Shaping a Minibinder for a Chloroflexota Acyltransferase

The target is a phospholipid/glycerol acyltransferase domain-containing protein from Chloroflexota. Its site combines the N-terminal helix with two more distant segments, presenting leucines and aromatic rings bordered by arginines.

Target sequence: MNRTTLRTLIRLALRLLSRVTASGLEGLPRSGGYILAVNHLSRVDPPLMFSLIERDQVTALVAEKYKKQPFFRWIIHLVDGIWINRGEADLHALRQARDYLRGGGVLGIAPEGTRSHTGALMPAKTGVAYLADKAGVPVVPAAISGTNGAVWQLLRLRRPAIQIQFGAPLTFPPIQRGAREAALQRNTDEIMCQIAAMLPEQYRGVYADHPRLKELLEAAPRTQAGGDGQ

The starting binder is an 80-residue helical miniprotein: SRPLTDAENAEAVAAIKAYDAQIEVLLEAEDHQGALNKLKELYSFFAGKGFDEPAAIVLGMIPIYKFKIDIHEELEGKHQ

Every structure and effect described here comes from computational prediction, not measurement. Each variant is built on and compared with the best design so far, called the reference, and its substitutions carry forward only if it becomes the new reference. Residues belong to the binder unless assigned to the target.

1. His72Asn replaces a helix 3 residue that hydrogen-bonds to the backbone of target Arg156 and touches target Leu157. Predicted binding moves upward, and this variant becomes the reference. Asn72 bonds to the backbone of target Leu155 and Leu157 while resting against Arg156, suggesting that a compact amide suits these exposed main-chain groups.

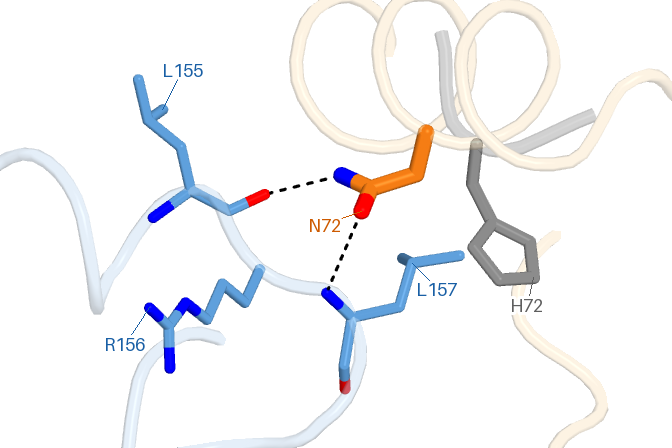
His72Asn beside target Leu155, Arg156 and Leu157, with the old side chain gray, the new one orange and target residues blue. Only one of the repeated predictions is pictured each time, with dashes for its possible hydrogen bonds; only those that persist from model to model count as bonds in the text.

2. Gly60Trp and His79Glu alter helix 3 positions without steady target contacts. If both are applied, binding is expected to stay about flat. Trp60 reaches target Phe71, while Glu79 stays unengaged. An added aromatic contact need not bring a net gain.

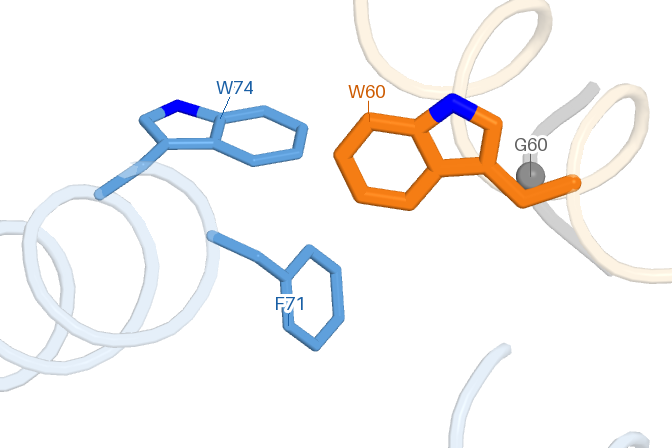
Gly60Trp with target Phe71 and Trp74.

3. Leu39Gly, Pro54Ala and Glu76Arg change, respectively, a contact with target Leu16, a contact with target Met1 and a noncontacting position. Modelled binding seems weaker than for the reference. Gly39 loses its contact, Ala54 only grazes the target, and Arg76 finds no partner. Lost hydrophobic surface may be responsible, and glycine could also loosen helix 2.

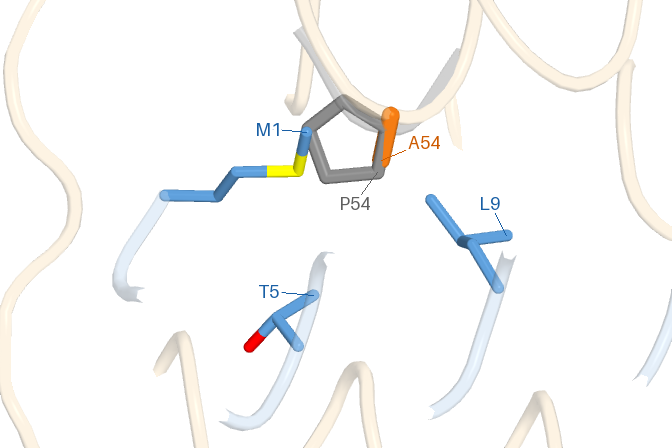
Pro54Ala with target Met1, Thr5 and Leu9.

4. Asp20Ser and Tyr65Trp replace a helix 1 salt bridge to target Arg15 and a helix 3 ring lying against target Leu16. Predicted binding trails the reference. Ser20 hardly reaches target Leu12 and Arg15, whereas Trp65 touches target Leu16 and Leu157. The missing charge pair is a plausible cause, though the larger ring may contribute.

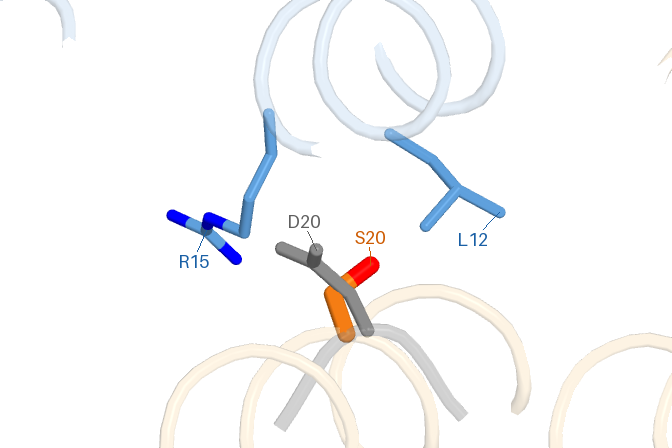
Asp20Ser with target Leu12 and Arg15.

5. Val13Ile enlarges a helix 1 side chain that meets target Thr4 and Thr5. Computed binding shows no clear movement. Isoleucine meets the same threonines, so its extra carbon apparently adds little.

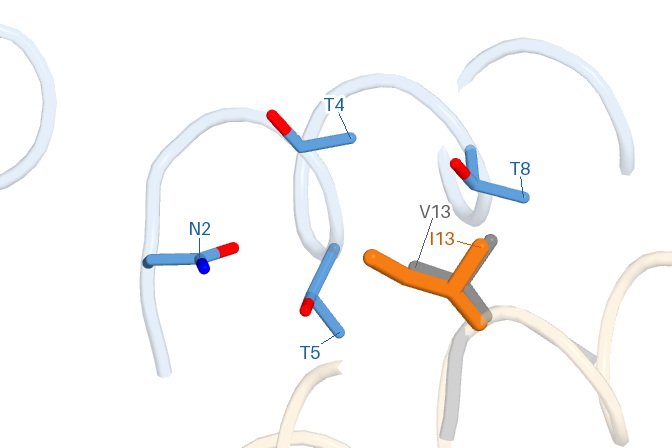
Val13Ile with target Thr4, Thr5 and Thr8.

6. Asn9Leu, Ile16Thr and Tyr65Trp come together. Asn9 hydrogen-bonds to target Asn2 and Thr5, Ile16 nestles among target Thr8, Leu9 and Leu12, and Tyr65 touches target Leu16. With these substitutions, binding is expected to fall sharply. The binder cannot be placed reliably, so its new contacts are unknown. Removing hydrogen bonds while making a hydrophobic contact more polar may undermine helix 1.

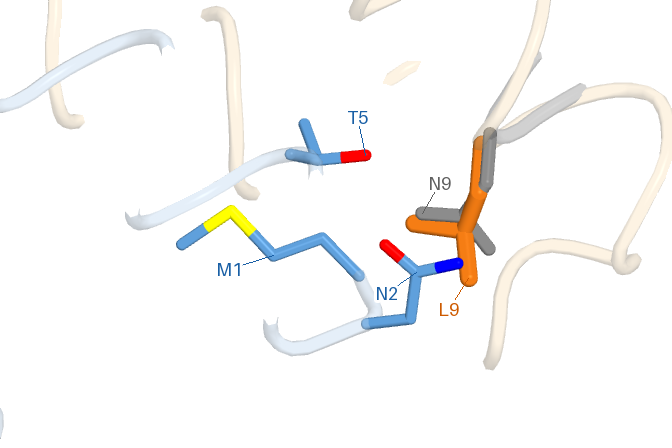
Asn9Leu, overlaid on the earlier pose, with target Met1, Asn2 and Thr5.

7. Leu27Ile and Pro54Thr alter contacts with target Arg15, Leu16 and Arg159, and with target Met1, respectively. Lys68Leu removes a lysine bonded to the backbone of target Leu16, Leu154 and Arg156. Predicted binding seems level with the reference. Ile27 loses target Arg15, Thr54 meets target Leu9, and Leu68 meets target Leu154. New nonpolar contacts may offset the lost hydrogen bonds.

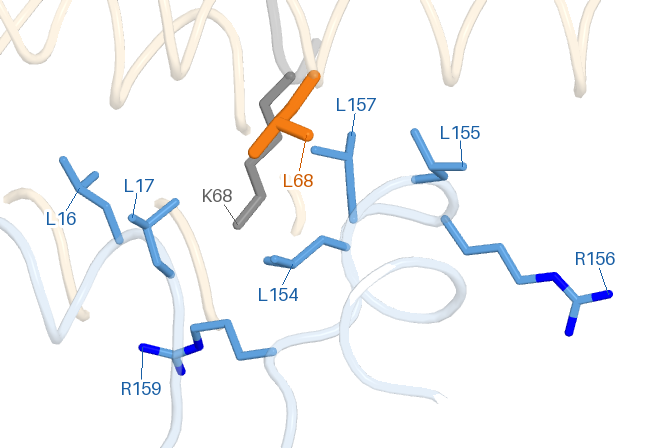
Lys68Leu with target Leu16 and Leu154 through Leu157.

8. Asp20Gln, Leu27Tyr and Lys68Tyr change the salt bridge to target Arg15, the leucine beside it and the backbone-bonding lysine. Modelled binding falls far behind the reference. Gln20 keeps contact without the charge pair, Tyr27 bonds to the backbone of target Leu16, and Tyr68 lies against target Leu17, Leu154 and Leu157. Asn72 loses its bond to target Leu155, perhaps displaced by the nearby ring.

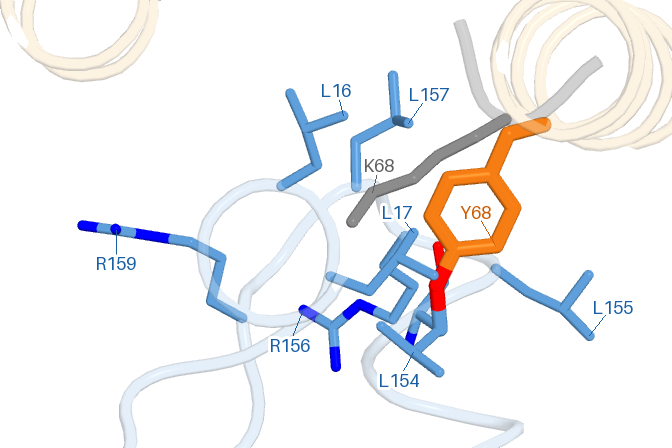
Lys68Tyr with target Leu17, Leu154 and Leu157.

9. Asp20Phe, Leu42Trp and Phe67Trp enlarge the partner of target Arg15, a helix 2 residue grazing target Leu12, and a ring touching target Leu155. The predicted direction is steeply downward. No dependable binding arrangement emerges. Crowding and loss of the salt bridge are both possible causes.

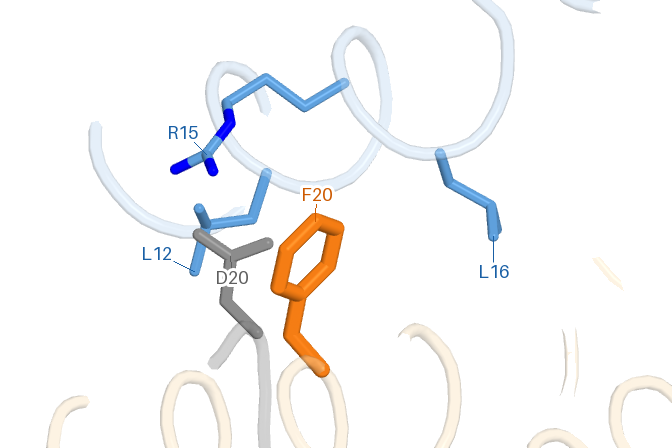
Asp20Phe with target Leu12, Arg15 and Leu16.

10. Glu24Leu removes another salt bridge to target Arg15, Gly60Trp fills a noncontacting position, and Lys68Leu replaces the backbone-bonding lysine. If all three are applied, binding is predicted to rise, making this the new reference. Leu24 lies along target Arg15, Trp60 meets target Phe71, and Leu68 meets target Leu154, while Leu75 gains target Leu155. Broader hydrophobic coverage probably helps. The latter two substitutions also appeared in neutral variants, but Glu24Leu is never tested alone, so credit belongs to the combination.

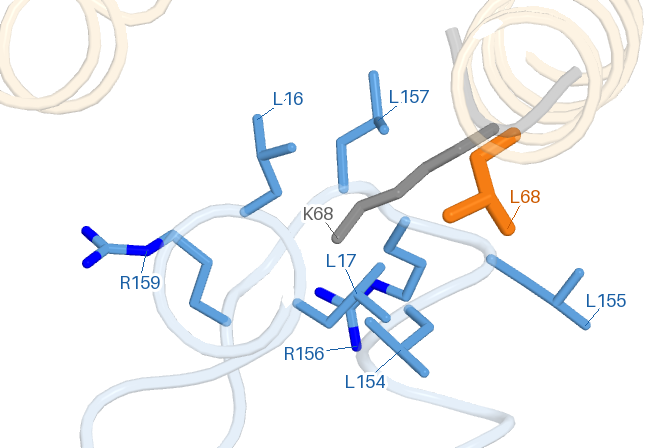
Lys68Leu with target Leu154, Leu155 and Leu157.

11. Ala7Glu changes a noncontacting position, and Asp20Glu lengthens the acid paired with target Arg15. Computed binding seems about equal to that of the reference. Glu7 makes no steady contact and Glu20 preserves the salt bridge, suggesting that charge matters more here than exact length.

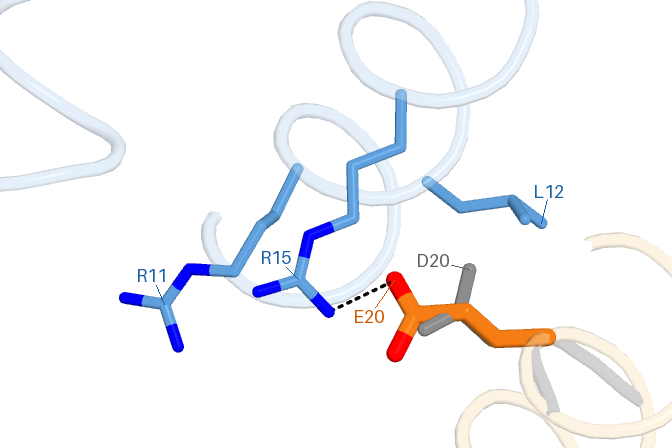
Asp20Glu with target Arg11, Leu12 and Arg15.

12. Ile16Lys, Tyr65His and Leu75Gln replace residues touching target Leu9 and Leu12, target Leu16, and target Leu155, respectively. Predicted binding lags far behind the reference. The model cannot settle on a placement. Each substitution puts a more polar group against leucine, where it would probably be costly to bury.

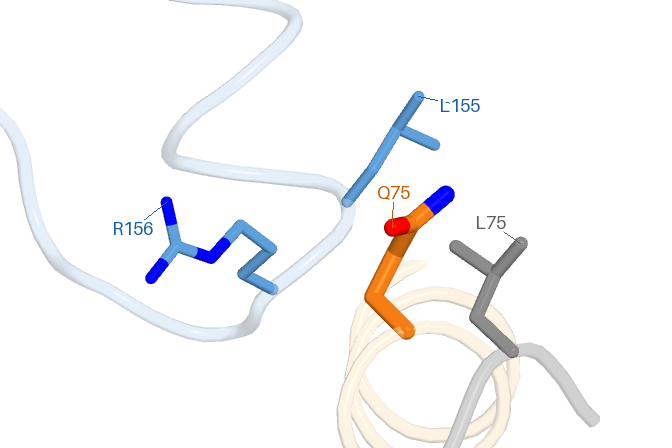
Leu75Gln, overlaid on the earlier pose, with target Leu155 and Arg156.

13. Asp20Glu, Leu39Gly and Leu68Trp alter the partners of target Arg15, Leu16 and Leu154, respectively. Modelled binding drops steeply. The salt bridge survives, but Gly39 loses contact and Trp68 lies against target Leu157 and Arg159 instead. Since Glu20 was tolerated in variant 11, suspicion falls on the glycine, the bulky ring or both.

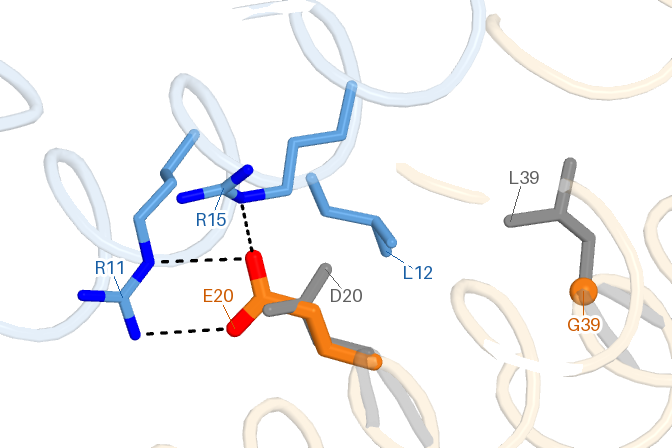
Asp20Glu and Leu39Gly with target Arg11, Leu12 and Arg15, the old binder overlaid on the new pose.

14. Leu27Gln and Trp60Phe change the leucine against target Arg15, Leu16 and Arg159 and the ring against target Phe71. With both applied, binding is expected to go up, and this variant becomes the reference. Gln27 hydrogen-bonds to target Arg15 and the backbone of target Leu16, while Phe60 retains the aromatic contact. The amide may suit this polar edge, although the smaller ring could also help.

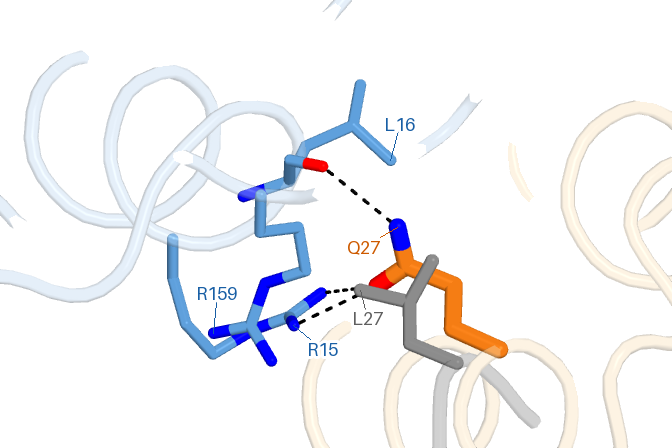
Leu27Gln with target Arg15, Leu16 and Arg159.

15. Ala12Phe and Leu42Lys replace residues that skim target Thr5 and Leu12, respectively, and Leu24Ile reshapes a contact with target Arg15. Predicted binding seems far weaker than for the reference. No trustworthy complex results, so contacts cannot explain the loss. Added bulk or a partly buried lysine might disturb the binder's own fold.

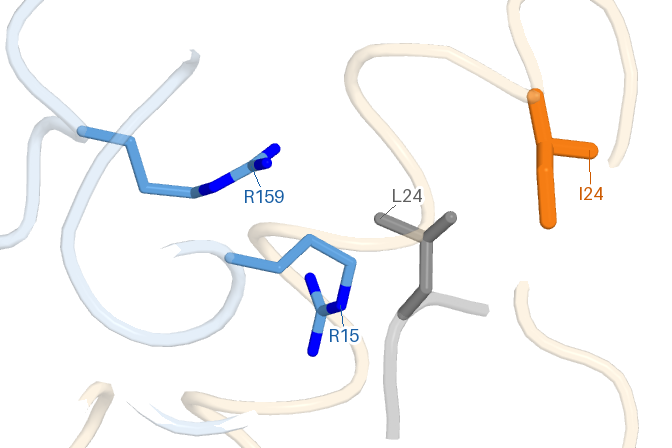
Leu24Ile, overlaid on the earlier pose, with target Arg15 and Arg159.

16. Asn72Tyr replaces the amide that bonds to the backbone of target Leu155 and touches target Arg156 and Leu157. Computed binding falls well short of the reference, a large loss. Tyr72 makes no steady contact, while Gln27 loses target Leu16 and His32 loses target Leu157. The ring probably cannot fit where asparagine does, shifting this end of the binder.

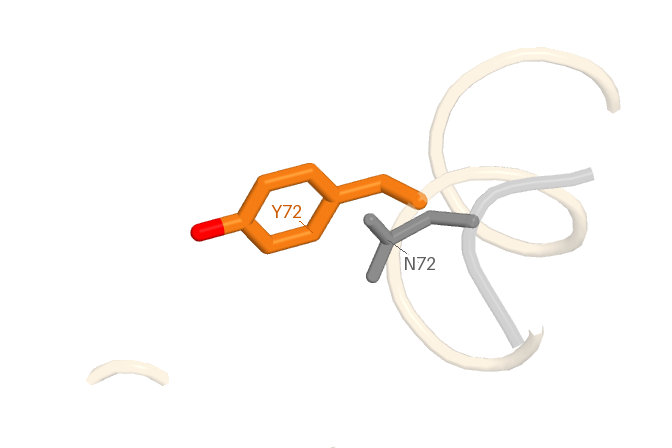
Asn72Tyr, with the old binder overlaid on the new pose and no target residue close enough to draw.

17. Phe46Leu shrinks a helix 2 residue that only brushes target Leu9. Predicted binding is essentially unchanged. Leu46 has no steady target contact, suggesting that the original touch contributes little.

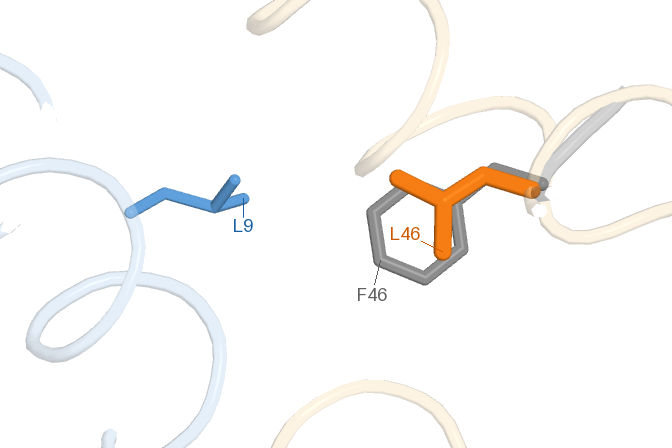
Phe46Leu with target Leu9.

The best design is variant 14, which carries Glu24Leu, Leu27Gln, Gly60Phe, Lys68Leu and His72Asn. Its interface is modelled with confidence, and it is predicted to bind far better than the starting design.

Final sequence: SRPLTDAENAEAVAAIKAYDAQILVLQEAEDHQGALNKLKELYSFFAGKGFDEPAAIVLFMIPIYKFLIDINEELEGKHQ

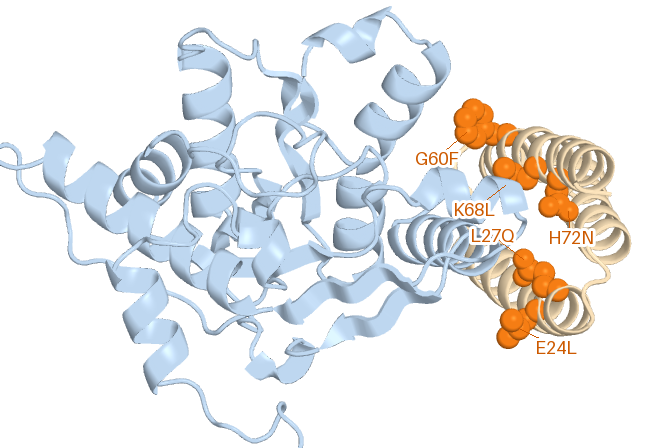
The final complex, with the target pale blue, the binder pale orange and side chains that differ from the start as orange spheres.

The predictions favor a hydrophobic center with polar anchors at its edges. Ile16, Ile57 and Tyr65 cover the leucines of the target's N-terminal helix, Phe60 meets target Phe71, and Leu68, Ile71 and Leu75 cover target Leu154 and Leu155. Asn9 hydrogen-bonds near the target's N-terminus. Around target Arg15, the favored arrangement is an acid at position 20, leucine at 24 and glutamine at 27. The clearest single preference is a small amide at 72, bonded to the target backbone, with tyrosine strongly disfavored.

On the evidence of combined substitutions, the predictions also discourage losing the charge at 20, glycine at 39, large rings at 68, and more polar residues or tryptophan in place of Tyr65. Position 16 is best kept hydrophobic, while conservative changes at 13 and 46 appear to make little difference.